Student: The target is small ribosomal subunit protein bS6: METRKYEITYIIRPDIEESAKSELVDRFDKILADNGATIADSKDWSTRRFAYPIAKYTEGTYHVVNLTTDSDQALNEFDRLAKFSDDILRHMIVKLDA

The starting nanobody is: QVQLVESGGGLVQAGGSLRLSCAASGYTSSIYDMGWYRQAPGKERELVAGIVLSDGETYYADSVKGRFTISRDNAKNTVYLQMNSLKPEDTAVYYCAAAEFIGLPPDYWGQGTQVTVSS

Backbone model:
Amino acid sequence: METRKYEITYIIRPDIEESAKSELVDRFDKILADNGATIADSKDWSTRRFAYPIAKYTEGTYHVVNLTTDSDQALNEFDRLAKFSDDILRHMIVKLDA
Amino acid sequence: QVQLVESGGGLVQAGGSLRLSCAASGYTSSIYDMGWYRQAPGKERELVAGIVLSDGETYYADSVKGRFTISRDNAKNTVYLQMNSLKPEDTAVYYCAAAEFIGLPPDYWGQGTQVTVSS
Repeated sequence: METRKYEITYIIRPDIEESAKSELVDRFDKILADNGATIADSKDWSTRRFAYPIAKYTEGTYHVVNLTTDSDQALNEFDRLAKFSDDILRHMIVKLDA
Repeated sequence: QVQLVESGGGLVQAGGSLRLSCAASGYTSSIYDMGWYRQAPGKERELVAGIVLSDGETYYADSVKGRFTISRDNAKNTVYLQMNSLKPEDTAVYYCAAAEFIGLPPDYWGQGTQVTVSS
């Protein structure tokens, strides 16, 4: 298996308390690392107003994780757990390759 | 580059129906949001309907809810807009649009297709 680069973006609800947001980010970074990913960067990109409402919210904070992994394990586990989180409105997983 | 090609526009009587299609091609692997916008003369371009490609969630402008339906065919990278119960107020150029980020304004636009609804 070859090491591949990914960018995960997830949208955090805007009314989350700062400490809870910190814990959410740390938890999902750990999920990725524990499942075989190497995290190059994990940071808030921007809080943006949406072009349309998402789950009745009109804005959200986009958090971006750049990572590498040689299997689908980290991505699959992230996808599974993000779907059950009440604090993550949406997520996107993009493979970064020329 | 992502290319969006619309089809299905035309002239229709009030109360009638049209179905628009938009085919996406090129580097489509990073597109997560697709939709339709429209622009009537002298007005700003407005979102009509959108669909999130990863989970199929849809969004509609209030003015078209219950009359328009957005859907997709992932095998062909195509989205559709079924427009029923058309009104003269729906007359506009309809643009297919795509975004790399769910919820944000589109990064890519089609050429537009004219929809004219006569009374």

How does it sit?

Tutor: Against the target's strands and nearby loops. Numbering sequentially along each chain, the binder's Tyr32 in CDR1 rests on target Met92 and Val94 and hydrogen-bonds to the Ile93 backbone. Binder Asp33 and Tyr59 meet target Tyr52, and binder Asp55 pairs with target Arg90. CDR3 residues 101 to 104 lie around target Tyr62. All structures and effects here come from comparing computed models, not from measurement.

Student: Does Leu104 to Arg compromise binding relative to the starting design?

Tutor: Yes, it is predicted to compromise it badly. Leu104 lies against target Trp45, Arg48 and Tyr62, and with arginine the nanobody has no reliable pose. A positive charge probably fits poorly beside Arg48.

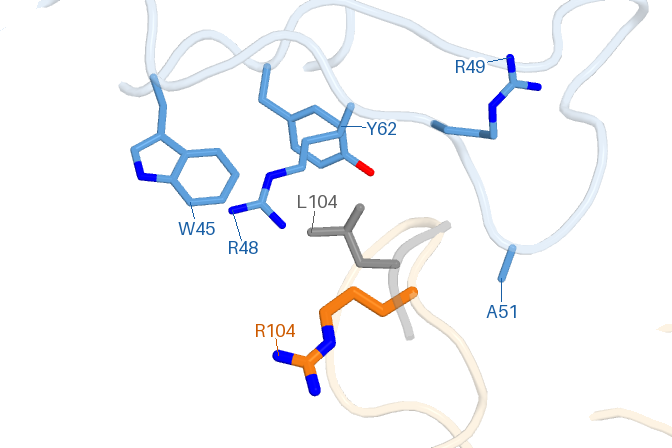
Leu104 to Arg near target Trp45, Arg48 and Tyr62, with the old side chain gray, the new one orange and target residues blue. Only one of the repeated predictions is pictured each time, with dashes for its possible hydrogen bonds; the discussion ignores those that don't recur across predictions.

Student: I'm worried Ser54 to Tyr might wreck binding. Should I be?

Tutor: Yes, binding is predicted to worsen. This CDR2 serine only grazes target His91, while tyrosine reaches Met92 and hydrogen-bonds to the Ile93 backbone. But binder Tyr32 loses its own bond to that backbone, and Phe101 leaves target Thr9. The two tyrosines may be competing.

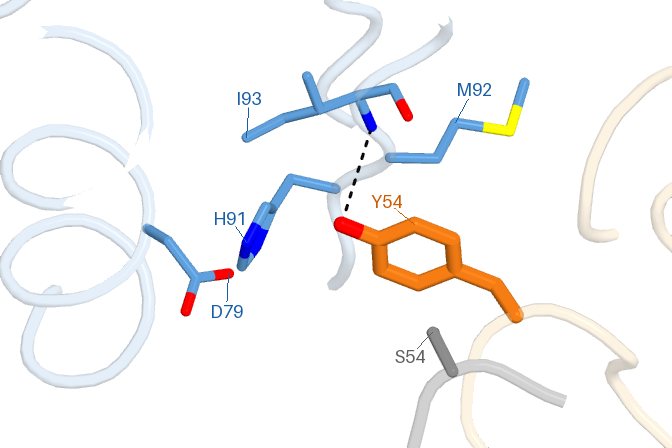
Ser54 to Tyr beside target His91, Met92 and Ile93.

Student: Does Phe101 to Gly weaken binding?

Tutor: Yes, in the model it does. The ring covers target Thr9, Tyr62 and Met92, and glycine keeps no lasting contact, presumably leaving that patch bare.

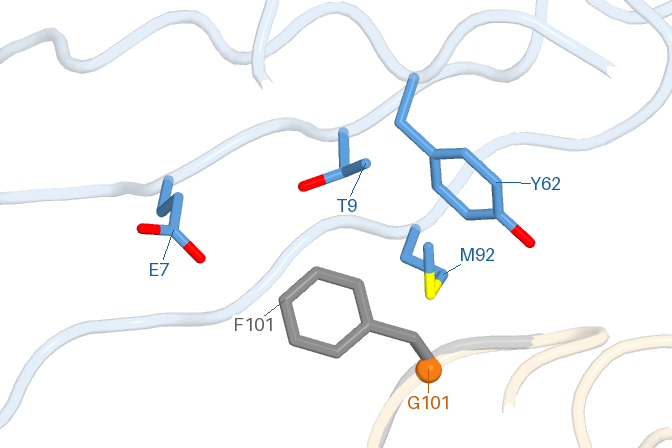
Phe101 to Gly near target Thr9, Tyr62 and Met92.

Student: Do Tyr32 to Met, Val52 to Ile and Ser54 to Tyr together improve binding?

Tutor: Yes, they are expected to, and this variant becomes the incumbent. Met32 keeps contact with target Met92 but gives up the Ile93 backbone bond. Tyr54 makes that bond and lies on His91 and Met92. Binder Ile52 presses on target Tyr52, which valine only brushed. Methionine may relieve the competition between tyrosines, but no single mutation can take the credit.

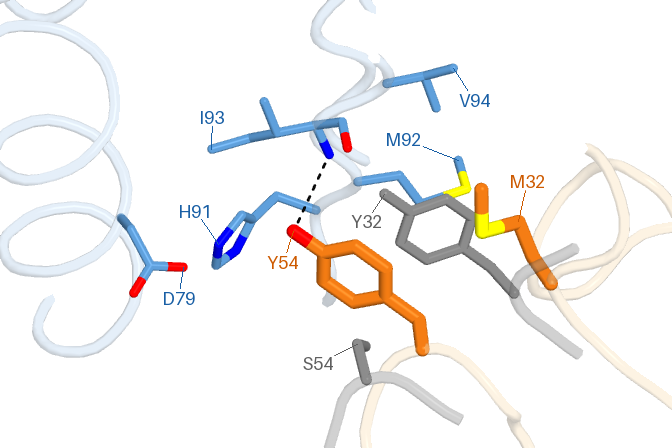
Tyr32 to Met and Ser54 to Tyr along target His91, Met92, Ile93 and Val94.

Student: What do Tyr59 to His, Phe101 to Trp and Ile102 to Phe do to the strength of the complex?

Tutor: They weaken it sharply in the prediction. His59 still touches target Tyr52. Trp101 trades Met92 for Thr9, Trp45, Tyr62 and Val64. Phe102 keeps isoleucine's hold on Arg90, Met92 and Tyr62, adding Thr9, Ile11 and His91. The contacts don't explain the drop, though adjacent large rings could crowd CDR3.

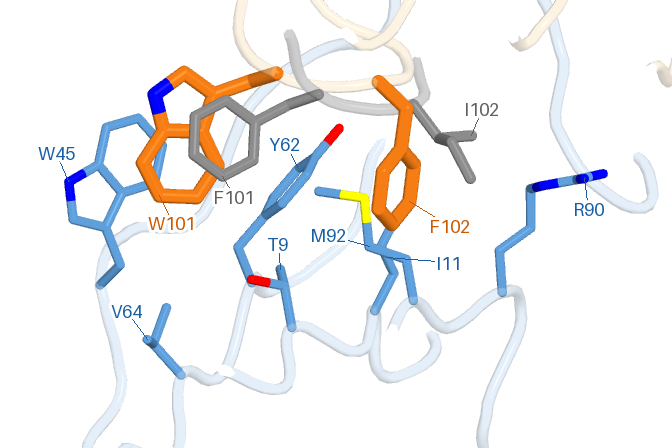
Phe101 to Trp and Ile102 to Phe among target Thr9, Ile11, Trp45, Tyr62 and Met92.

Student: Does Phe101 to Tyr compromise binding relative to the incumbent?

Tutor: No, it's a predicted improvement, and it is carried forward. In the incumbent, Phe101 rests only on target Met92. Tyrosine keeps that, regains Thr9 and hydrogen-bonds to Glu7. Its hydroxyl likely anchors the ring by donating to that carboxylate.

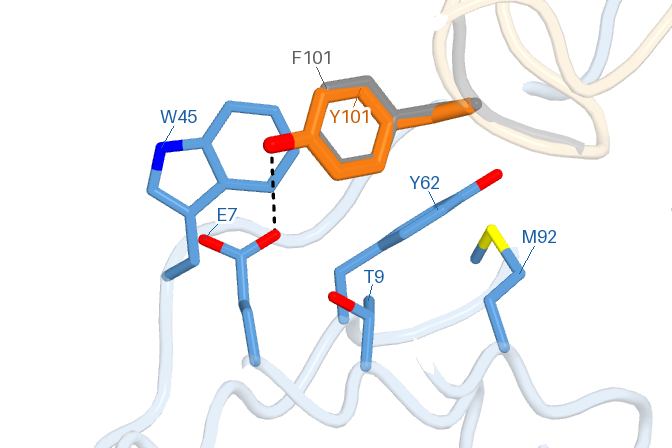
Phe101 to Tyr near target Glu7, Thr9 and Met92.

Student: Should I worry that Tyr54 to Leu might wreck binding?

Tutor: Yes, binding is expected to suffer. Leucine just skims target His91, losing tyrosine's Met92 contact and Ile93 backbone bond. It seems too short, and it has no hydroxyl to offer.

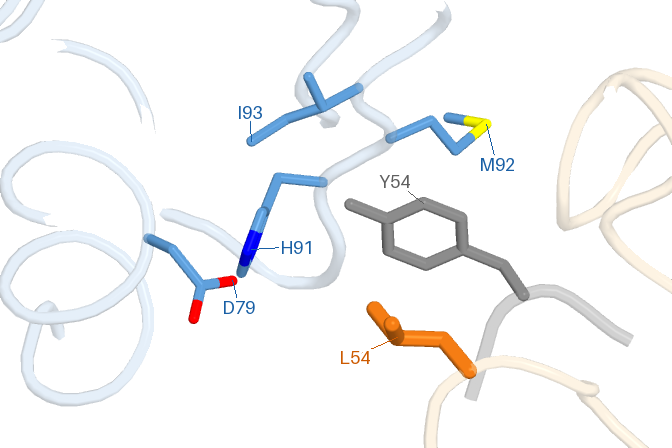
Tyr54 to Leu beside target His91, Met92 and Ile93.

Student: Does Asp33 to Leu weaken binding?

Tutor: Yes, greatly, by the computed comparison. Leucine still touches target Tyr52 but cannot hydrogen-bond to it. Binder Tyr54 trades Met92 and the Ile93 backbone for bonds to Asp79 and His91, and the salt bridge from binder Asp55 to Arg90 goes. Asp33 may help position the neighbouring loop.

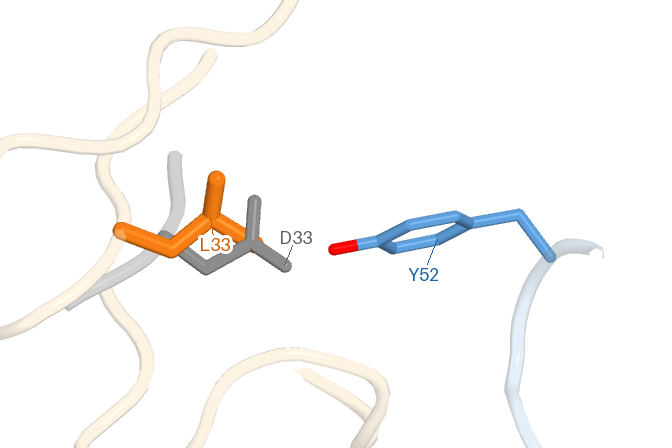
Asp33 to Leu against target Tyr52.

Student: Do Asp33 to Gly, Tyr54 to Ser and Tyr101 to Gly improve binding?

Tutor: No, predicted binding is far worse. Gly33 lets go of target Tyr52, Ser54 leaves the His91 to Ile93 stretch, and Gly101 loses Glu7 and Thr9, hardly reaching Met92. Binder Tyr59 picks up target Pro53, evidently little compensation. The blame can't be divided among the mutations.

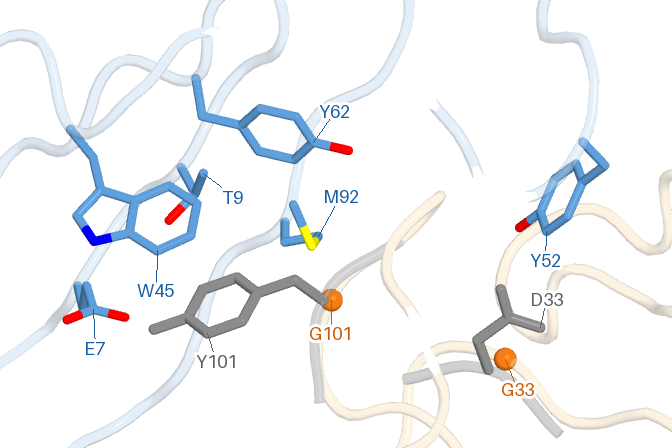
Tyr101 to Gly and Asp33 to Gly near target Glu7, Thr9, Tyr52 and Met92.

Student: What does Leu104 to Gly do to the complex?

Tutor: It weakens the modelled complex severely. Glycine leaves target Trp45 and Arg48 and only brushes Ala51 and Tyr62. Binder Tyr101 settles on Tyr62 and loses its Glu7 bond. Taken with the arginine variant, this suggests the spot needs nonpolar bulk.

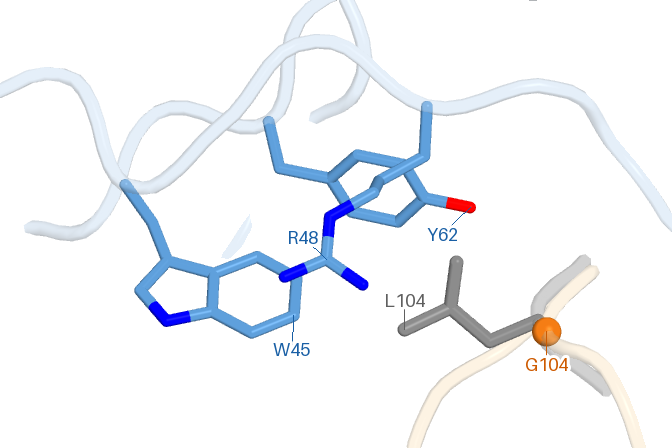
Leu104 to Gly beside target Trp45, Arg48 and Tyr62.

Student: Does Tyr59 to Phe compromise binding?

Tutor: Yes, the prediction says so. This CDR2 ring stays on target Tyr52 and adds Pro53, but binder Tyr54 loses Met92 and the Ile93 backbone bond. The missing hydroxyl has no evident target partner, so the cost may be indirect.

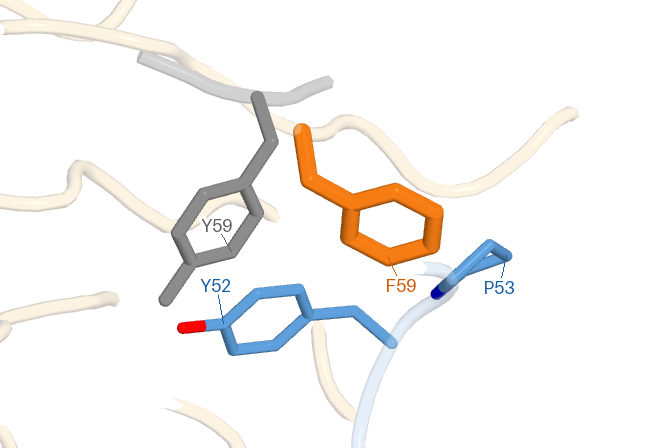
Tyr59 to Phe beside target Tyr52 and Pro53.

Student: I'm worried about combining Tyr54 to Phe, Tyr59 to Arg and Gly103 to Asn. Should I be?

Tutor: Yes, predicted binding falls steeply, and no trustworthy pose emerges. The mutations remove Tyr54's hydroxyl and the ring resting on target Tyr52, and add a side chain where Gly103's backbone bonds to target Ala51 and Tyr52. Any of these could be responsible.

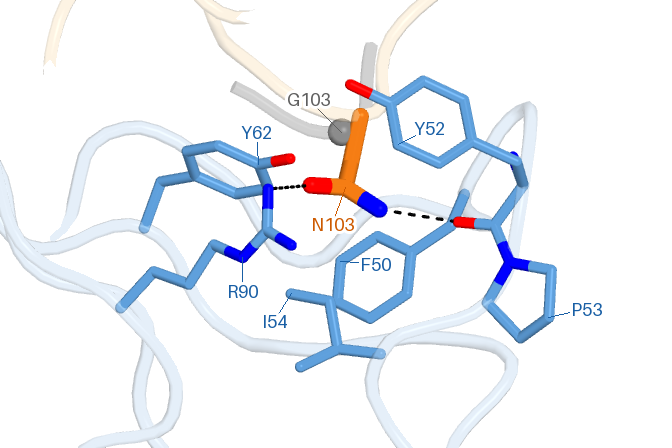
Gly103 to Asn near target Phe50, Tyr52, Ile54 and Tyr62.

Student: Does Asp33 to Pro weaken binding?

Tutor: Yes, drastically in the model, which leaves the nanobody's placement uncertain. Proline cannot make aspartate's hydrogen bond to target Tyr52, and its rigid ring may also distort CDR1.

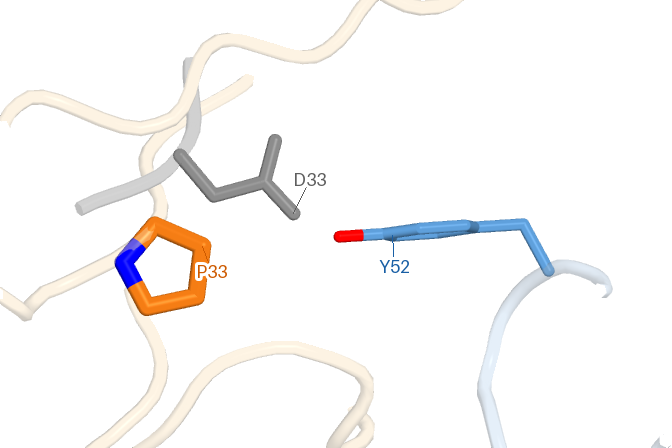
Asp33 to Pro near target Tyr52.

Student: Does Tyr101 to Trp improve binding?

Tutor: No, it is predicted to make binding worse. Tryptophan keeps target Thr9 and Met92 and adds Trp45, Tyr62 and Val64, but loses the Glu7 bond. That polar link appears to be worth more than broader coverage.

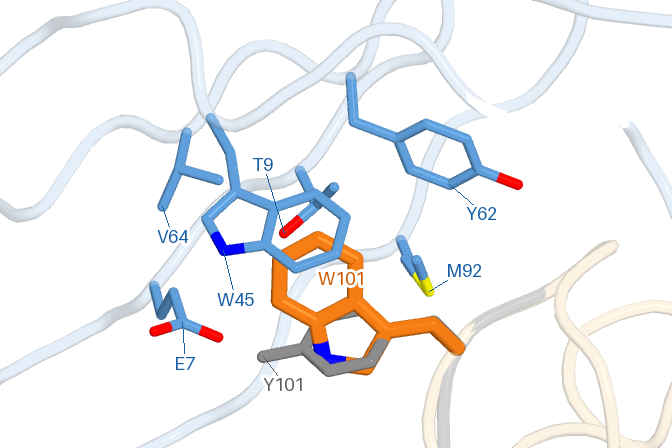
Tyr101 to Trp among target Glu7, Thr9, Trp45, Tyr62, Val64 and Met92.

Student: What does Gly103 to Val do to the strength of the complex?

Tutor: It lowers the computed strength a great deal. Valine keeps the backbone bond to target Ala51 and touches Phe50, Tyr52 and Ile54, but loses the bond to Tyr52. Binder Asp33 loses that tyrosine altogether, and binder Tyr54 switches its bond from Ile93 to Asp79. The added side chain probably wedges the partners out of alignment.

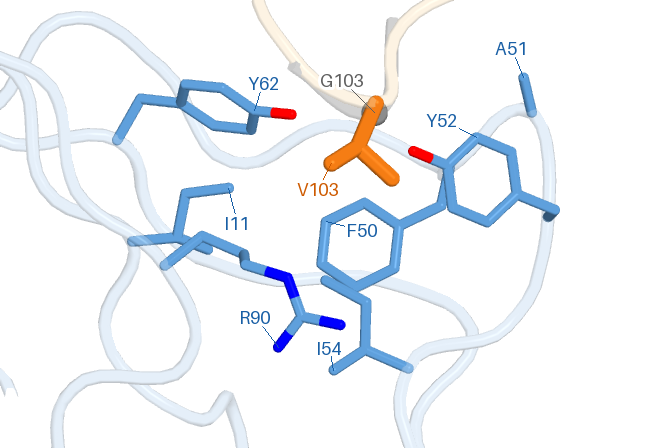
Gly103 to Val beside target Phe50, Ala51, Tyr52 and Ile54.

Student: Does Asp33 to Phe compromise binding?

Tutor: Yes, heavily, as modelled. The ring meets target Tyr52 without a hydrogen bond, and binder Tyr54 again leaves Met92 and the Ile93 backbone, bonding to His91 instead. As with leucine, nonpolar contact seems a poor substitute for the carboxylate.

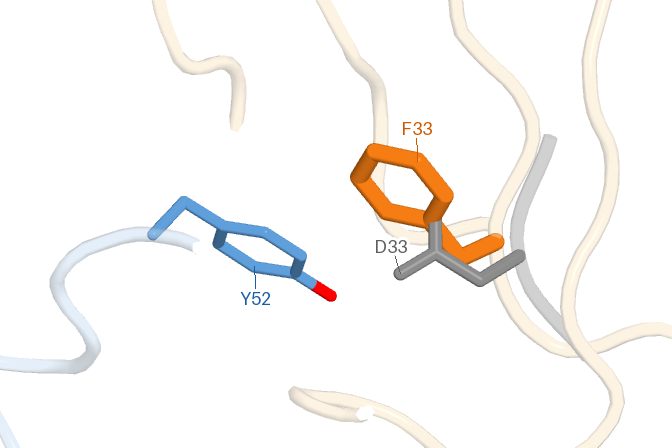
Asp33 to Phe against target Tyr52.

Student: I'm worried Asp55 to Ser might wreck binding. Should I be?

Tutor: No, it is predicted to enhance it, and this variant is the new incumbent. The salt bridge to target Arg90 disappears, serine makes no stable contact, and binder Tyr54 moves its bond from the Ile93 backbone to target Asp79. That switch also occurs with Gly103 to Val, so the contacts don't clearly explain the gain. Perhaps the salt bridge barely repays the cost of shedding water.

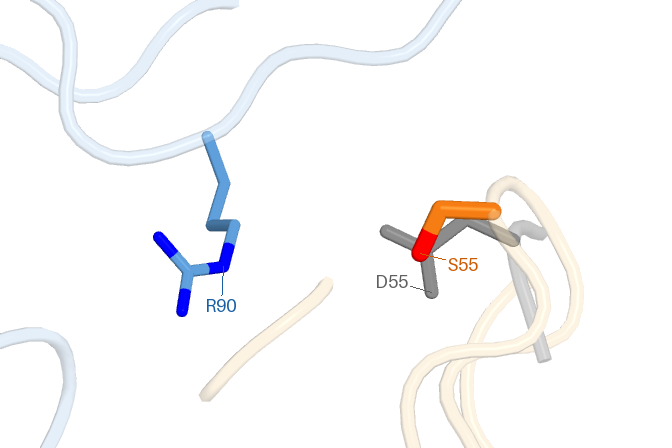
Asp55 to Ser near target Arg90.

Student: Does Asp33 to Trp weaken binding?

Tutor: Yes, the model says it does. Tryptophan touches target Tyr52 but loses the hydrogen bond. Binder Met32 leaves Val94, Tyr59 gains Pro53, and Tyr54 trades its Asp79 bond and its packing on His91 for a bond to the His91 backbone. Again, replacing aspartate seems to unsettle its neighbours.

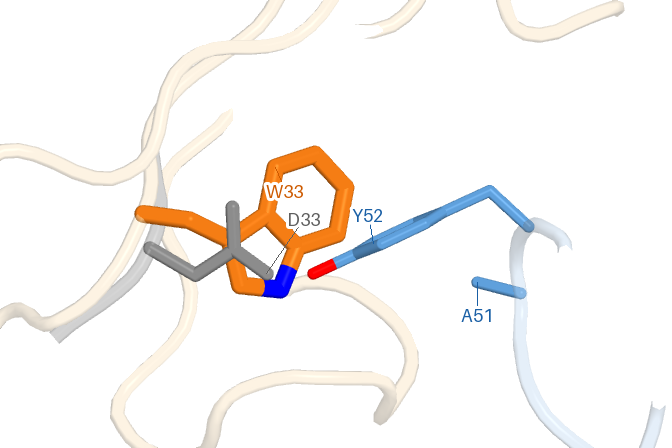
Asp33 to Trp beside target Ala51 and Tyr52.

Student: Which design is best overall?

Tutor: The one carrying Tyr32 to Met, Val52 to Ile, Ser54 to Tyr, Asp55 to Ser and Phe101 to Tyr. It has a confidently modelled interface and is predicted to bind far better than the start. Its sequence is: QVQLVESGGGLVQAGGSLRLSCAASGYTSSIMDMGWYRQAPGKERELVAGIILYSGETYYADSVKGRFTISRDNAKNTVYLQMNSLKPEDTAVYYCAAAEYIGLPPDYWGQGTQVTVSS

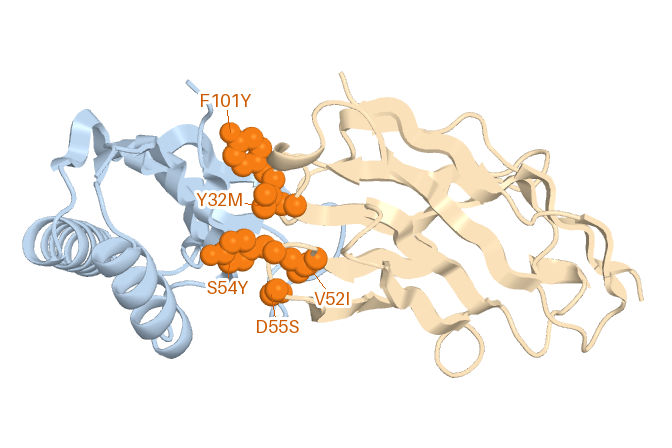
The whole final complex, with the target pale blue, the binder pale orange and side chains that differ from the start as orange spheres.

Student: So what does this target want from a binder?

Tutor: In CDR3, the predictions favor tyrosine at 101, covering target Thr9 and Met92 while bonding to Glu7. They keep Ile102 against Ile11, Arg90 and Met92, glycine at 103 so the backbone can reach Ala51 and Tyr52, and leucine at 104 against Trp45, Arg48 and Tyr62.

Around target Tyr52, they favor the binder's hydrogen-bonding Asp33 and the ring of Tyr59, with framework Leu47 alongside. Along target His91 to Val94, they favor Tyr54, bonded to Asp79, in the company of Met32 and Ile52. Serine does better than aspartate at 55, and in the final design binder Glu57 pairs with target Arg90.

They argue against replacing Asp33, adding a side chain at 103, putting glycine or arginine at 104, and using glycine or tryptophan at 101. Extra contact tends not to pay here when it costs a well-placed hydrogen bond.